The binder covers a patch of beta strands and neighbouring loops on a bacterial ATP-binding protein, where nonpolar side chains lie among polar and charged ones. All structures and outcomes here are computed, and none has been tested in the laboratory.

The target, possibly one domain of a larger protein: MTVSLADVLIHIDETLSAEDRSDVEGLLRDVEGVVSVHNPEDRPHLTLVGYRPDVTDAGTLLQGIRAKGVHAQMVGL

The starting design, a 70-residue minibinder: SNSNSELFVLILRIMIKLFRKLLKETGESKEEVARKVLEEMRELAEEYSKEGDFDVEDVYFAFELRVAKL

Predicted complex (target, then binder):
Amino acid sequence: MTVSLADVLIHIDETLSAEDRSDVEGLLRDVEGVVSVHNPEDRPHLTLVGYRPDVTDAGTLLQGIRAKGVHAQMVGL
Amino acid sequence: SNSNSELFVLILRIMIKLFRKLLKETGESKEEVARKVLEEMRELAEEYSKEGDFDVEDVYFAFELRVAKL
């Protein structure tokens, strides 16, 4: 049986402080089904999230980020 | 006014749509078509980045990442 993996790129409008970015990334990593979270090439407005689509979805991830008060959109891959 | 992310998504969508169109029409490699799209769309992407207050280099990165997955 093959585990399904998906990813999503999220763009955040705000230039987050290192502390706020760490908080957002930690929030995402704590979501059940999330496998990886990283800032591709240290681009401060982008976050790449790898996740199991049988456990969670990009909408749930986006809602979590928005609950922190940041403005963000899914950039589909 | 539109948010940074909304204009970011829009310009990226336009570039991907052009990529798919040219790939189909020309039959060139993904790499050659991507280069042409980046050249063709540079001025518009820069205009969108000014209006949306985002980094146009992030658009180019996202475009190439998407192309690699197609």

On binder helix 1, Asn4, Ser5 and Phe8 meet the target's His11, Asp13, Gln73 and Val75. On helix 3, Asp58 and Phe61 cover the area around target Arg43 and Leu46, while binder Arg66 and Lys69 reach target Leu77. Every mutation is in the binder, and each mutant is built from and compared with the best design so far.

What do F54A and E57Y do together? They give a predicted loss and are dropped. Binder Phe54, in a loop, grazes target His11, whereas alanine has no lasting contact. Binder Tyr57 gains a backbone hydrogen bond to target Arg43, but its neighbour Asp58 stops packing against that arginine, which may outweigh the new bond.

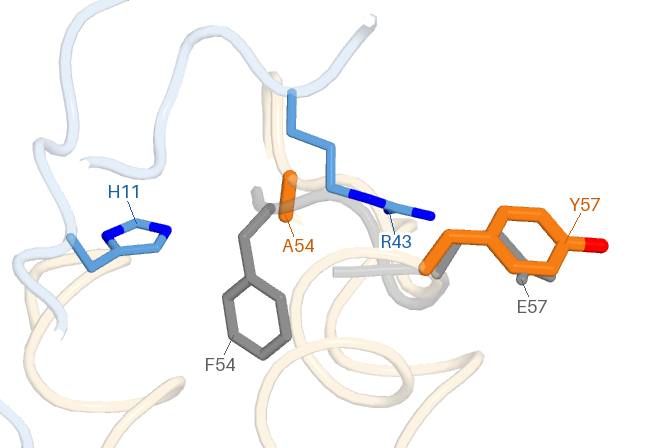
E57Y and F54A beside target His11 and Arg43, with old side chains gray, new ones orange and target residues blue. Throughout, dashed lines are the polar contacts of just the one model drawn; some don't hold up in repeat predictions, and the text doesn't count them.

How does N2L fare? Predicted affinity is about unchanged, and the mutation is not kept. Neither asparagine nor leucine at this loop position steadily touches the target.

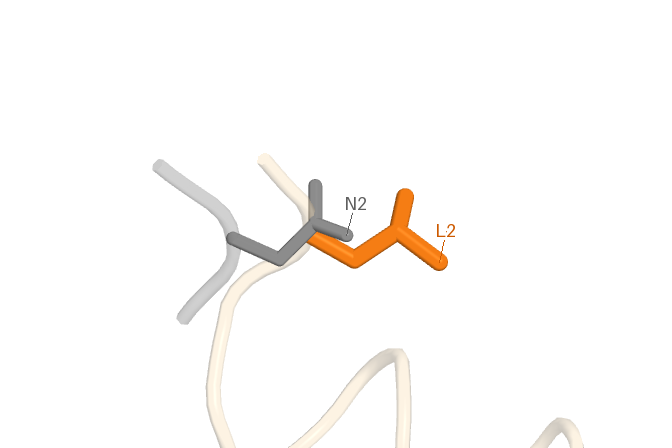
N2L, with no target residue near enough to draw.

What follows from E57H, F61W and R66A, all on helix 3? Predicted affinity increases, and all three are carried forward. Binder His57 makes a backbone hydrogen bond to target Arg43. Tryptophan keeps phenylalanine's contacts with target Pro40, Arg43 and Leu46, though not Glu41, and its broader ring may cover them better. Alanine only brushes target Leu77, where arginine packed. No single mutation can be given the credit.

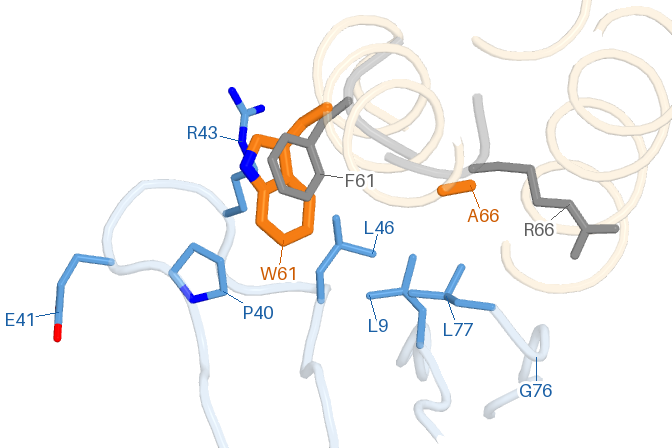
F61W and R66A with target residues including Pro40, Arg43, Leu46 and Leu77.

What happens with two tyrosines, R13Y and K69Y? The pair is predicted to impair binding and is discarded. Binder Arg13 hydrogen-bonds to the backbone of target Met74, while tyrosine there finds no steady partner. Binder Tyr69 lies against target Asp7 and Leu77, but trades lysine's salt bridge to Asp7 for a hydrogen bond, perhaps a poorer match for the negative charge.

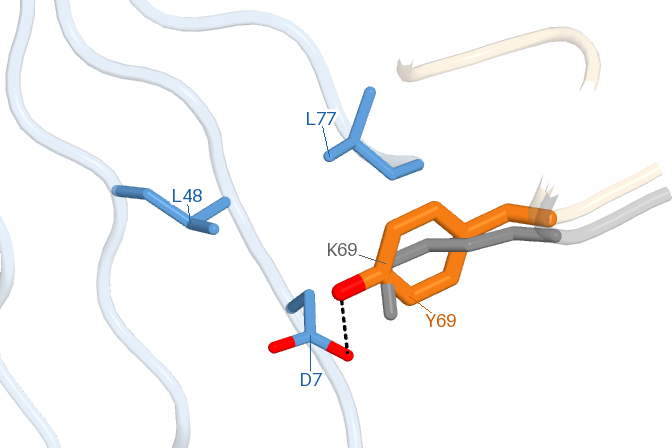
K69Y near target Asp7, Leu48 and Leu77.

What does removing a hydroxyl through S5A do? Predicted affinity decreases, so serine stays. Binder Ser5 hydrogen-bonds to target His11 and Asp13 and rests against Ala72 and Gln73. Alanine retains only the Gln73 contact, and nearby binder residues lose packing too, suggesting that the hydroxyl helps seat helix 1.

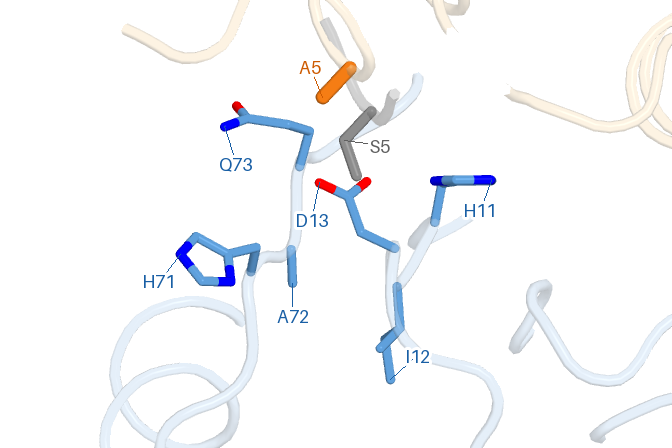
S5A among target His11, Asp13, Ala72 and Gln73.

How do D58Q and K69N affect the design? They bring a large predicted loss and are not kept. Neutral amides replace binder Asp58 and Lys69, which form salt bridges with target Arg43 and Asp7 respectively. Losing both charge pairs is a plausible cause, but the mutant cannot be placed reliably on the target, so its contacts are unknown.

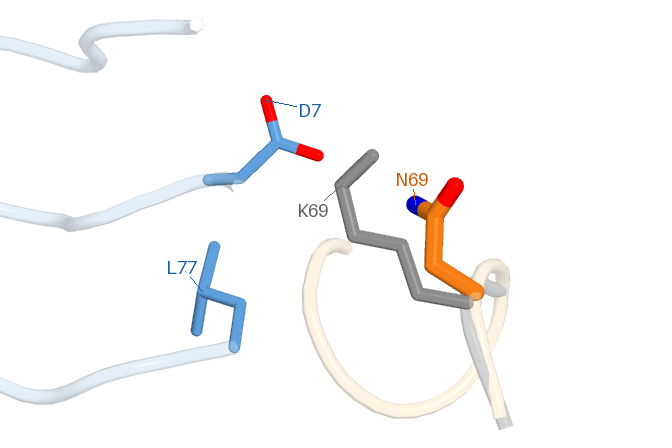
K69N near target Asp7 and Leu77, with the mutant laid onto the earlier design's pose.

What about L22I? Predicted binding stays much the same, and leucine remains. This helix 1 position makes no regular contact with the target as either isomer.

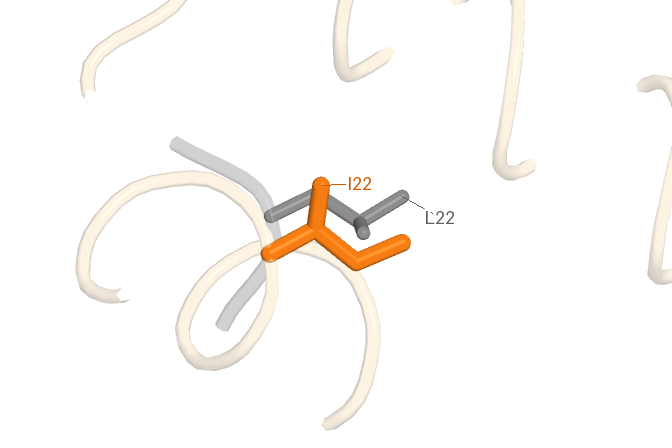
L22I, with no target residue within drawing range.

What comes of N4H with W61Q? Predicted affinity decreases sharply, and both are rejected. Histidine gives up asparagine's contact with target Asp13, and binder Ser5 loses hydrogen bonds to target His11 and Asp13. Glutamine still meets target Arg43 but leaves Pro40 and Leu46, nonpolar residues that probably suit a ring better than an amide. Either mutation could be responsible.

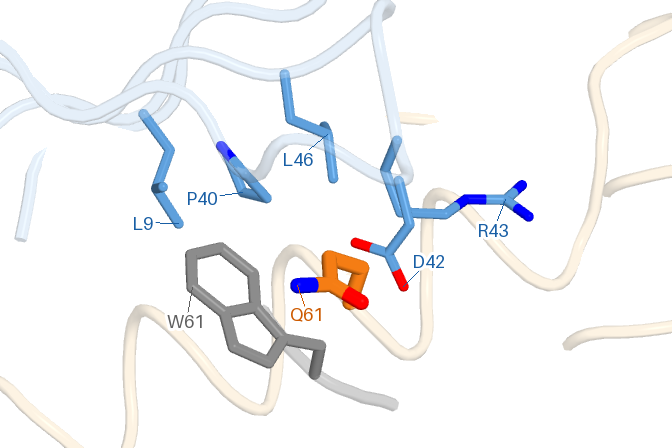
W61Q facing target Pro40, Arg43 and Leu46.

How does N4S fare on its own? It yields a predicted gain and joins the best design so far. Serine packs against target Asp13 just as asparagine does, while binder Leu12 loses touch with target Val75. These contacts do not explain the gain.

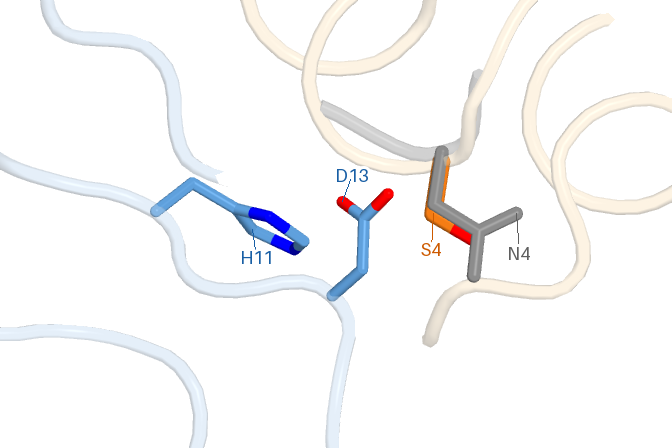
N4S next to target His11 and Asp13.

What does exchanging rings through F8H do? It is predicted to impair binding severely, so phenylalanine stays. Binder Phe8 sits against target Leu9, His11 and Leu46 on the strands. The mutant has no dependable modelled position, but a smaller, more polar ring is presumably a poor partner for the two leucines.

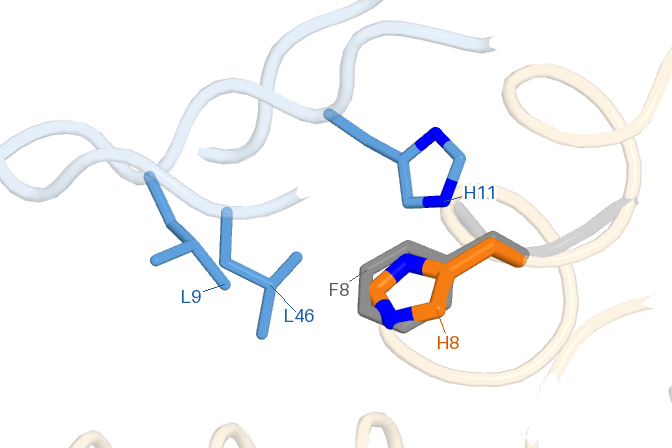
F8H with target Leu9, His11 and Leu46.

What is the effect of S4H and A66N? The result is a large predicted loss, and neither is retained. Binder Asn66 gains packing on target Leu77 and a hydrogen bond to its backbone. However, binder His4 scarcely reaches target Asp13, and binder Ser5 loses its backbone hydrogen bond to that residue. Both mutants with His4 lose this bond, hinting that a bulky ring unsettles the start of helix 1, though neither isolates the histidine.

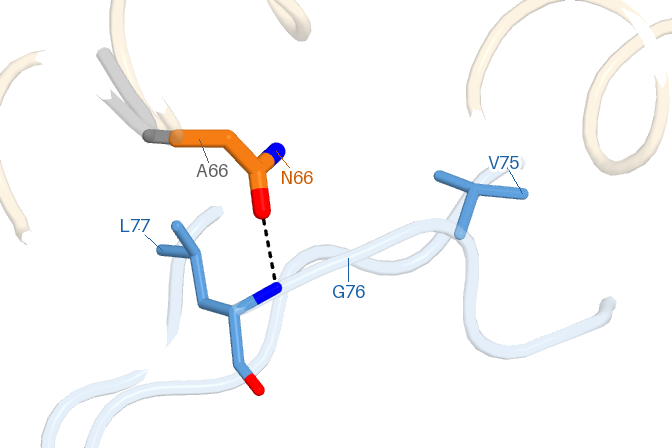
A66N beside target Val75, Gly76 and Leu77.

How does N2L fare alongside V9A? The pair is predicted to improve binding, and both are adopted. Binder Leu2 still has no steady contact and made little difference alone, so V9A is the likelier cause. Alanine keeps valine's contact with target Gln73, and binder Leu12 regains target Val75. The smaller side chain may let helix 1 settle closer.

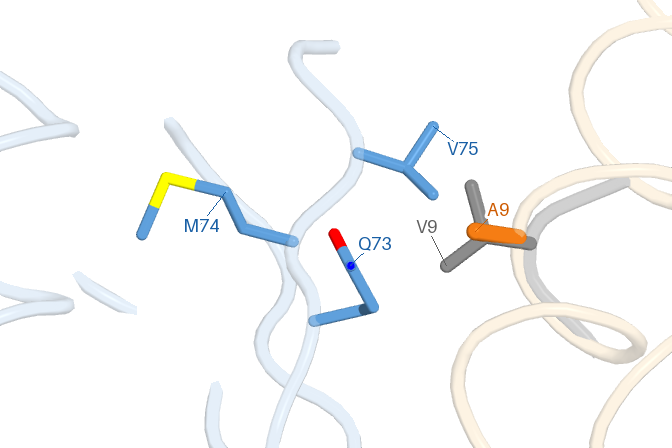
V9A opposite target Gln73, Met74 and Val75.

What do R13V and H57S change? Predicted affinity increases, and this mutant becomes the best design so far. Binder position 13 exchanges a hydrogen bond to the backbone of target Met74 for nonpolar packing against target Val75. Binder Ser57 keeps the backbone hydrogen bond to target Arg43 and adds another through its side chain. Either or both could help.

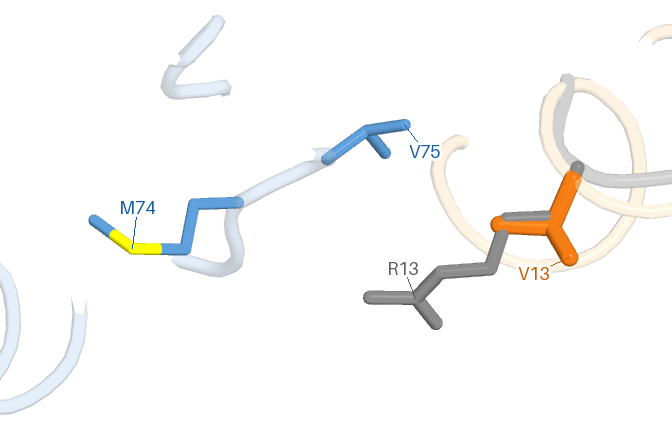
R13V near target Met74 and Val75.

What results from enlarging three side chains with A9V, V13L and A45V? They produce a predicted loss and are set aside. Binder Val9 touches target Val75 as well as Gln73, binder Leu13 stays on Val75, and position 45 in binder helix 2 remains out of contact. Binder Phe8 loses target Leu9, so the added bulk may shift helix 1.

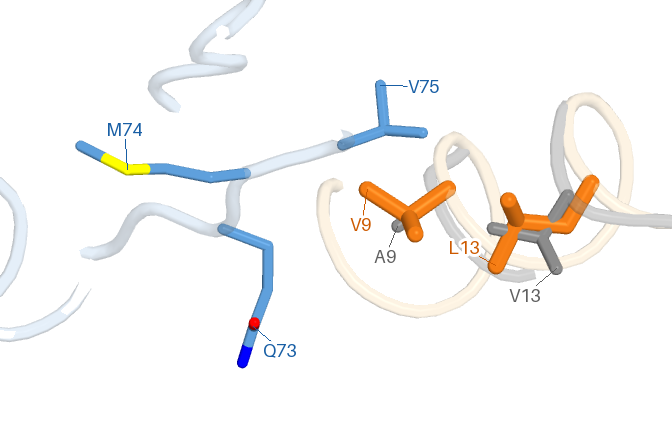
A9V and V13L with target Gln73, Met74 and Val75.

How does A9G compare? Predicted affinity decreases greatly, and alanine is retained. Glycine loses the packing against target Gln73 and only skims Val75. Binder Phe8 and Val13 lose target Leu9 and Val75 respectively, although binder Ser5 gains hydrogen bonds to target His11. Alanine's methyl group probably supplies both useful packing and helix stability.

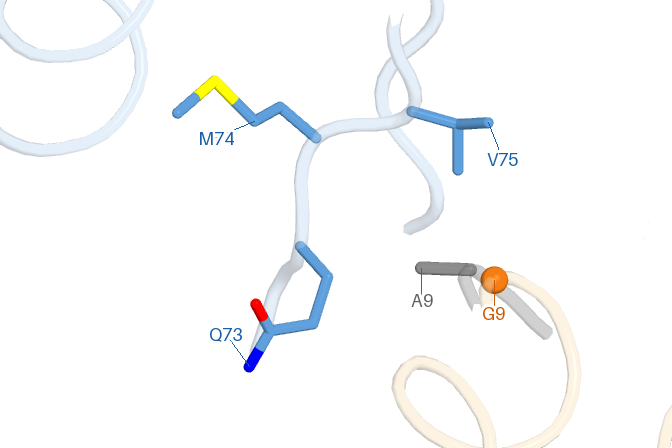
A9G across from target Gln73, Met74 and Val75.

What happens when A9V accompanies D58Y? They are predicted to impair binding heavily and are dropped. Binder Val9 again reaches target Val75, while binder Val13 loses it. Tyrosine lies against target Arg43, His45 and Leu46 but cannot replace aspartate's salt bridge, and binder Ser57 loses its hydrogen bonds to Arg43. Disruption of these polar contacts may matter, but its share cannot be separated from that of A9V.

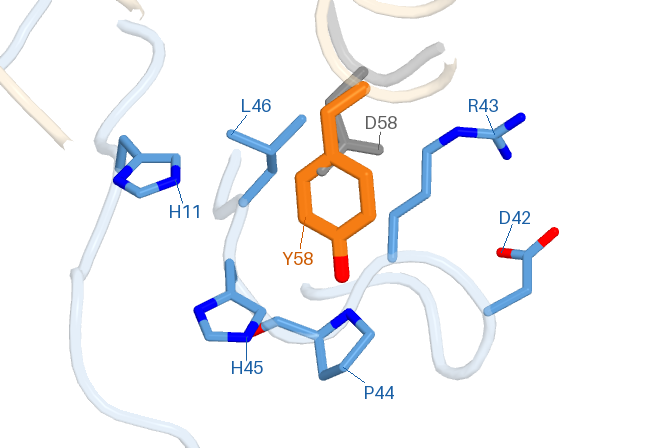
D58Y among target residues including Arg43, His45 and Leu46.

The best design overall carries N2L, N4S, V9A, R13V, E57S, F61W and R66A. It shows a large predicted gain over the start, with a confidently modelled interface.

Its sequence: SLSSSELFALILVIMIKLFRKLLKETGESKEEVARKVLEEMRELAEEYSKEGDFDVSDVYWAFELAVAKL

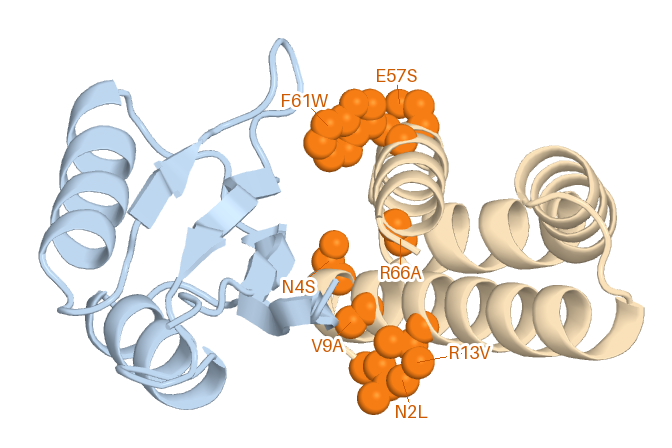
The final complex, with the target pale blue, the binder pale orange and side chains that differ from the start as orange spheres.

On binder helix 1, the predictions favor small polar residues, Ser4 and Ser5, at target Asp13, and the nonpolar ring of binder Phe8 over target Leu9, His11 and Leu46. Position 9 does best as alanine against target Gln73, while binder Leu12 and Val13 give nonpolar cover to target Val75.

On helix 3, they favor Ser57 and negatively charged Asp58 around target Arg43, and a broad aromatic at position 61 against target Pro40 and Leu46. Binder Leu65 covers target Leu48 and Leu77, and positively charged binder Lys69 pairs with target Asp7.

Single mutations argue against removing the hydroxyl at binder position 5, or placing histidine at 8 or glycine at 9. Combined mutations warn, less directly, against histidine at 4, extra bulk at 9, glutamine at 61 and neutralizing the charges at 58 and 69.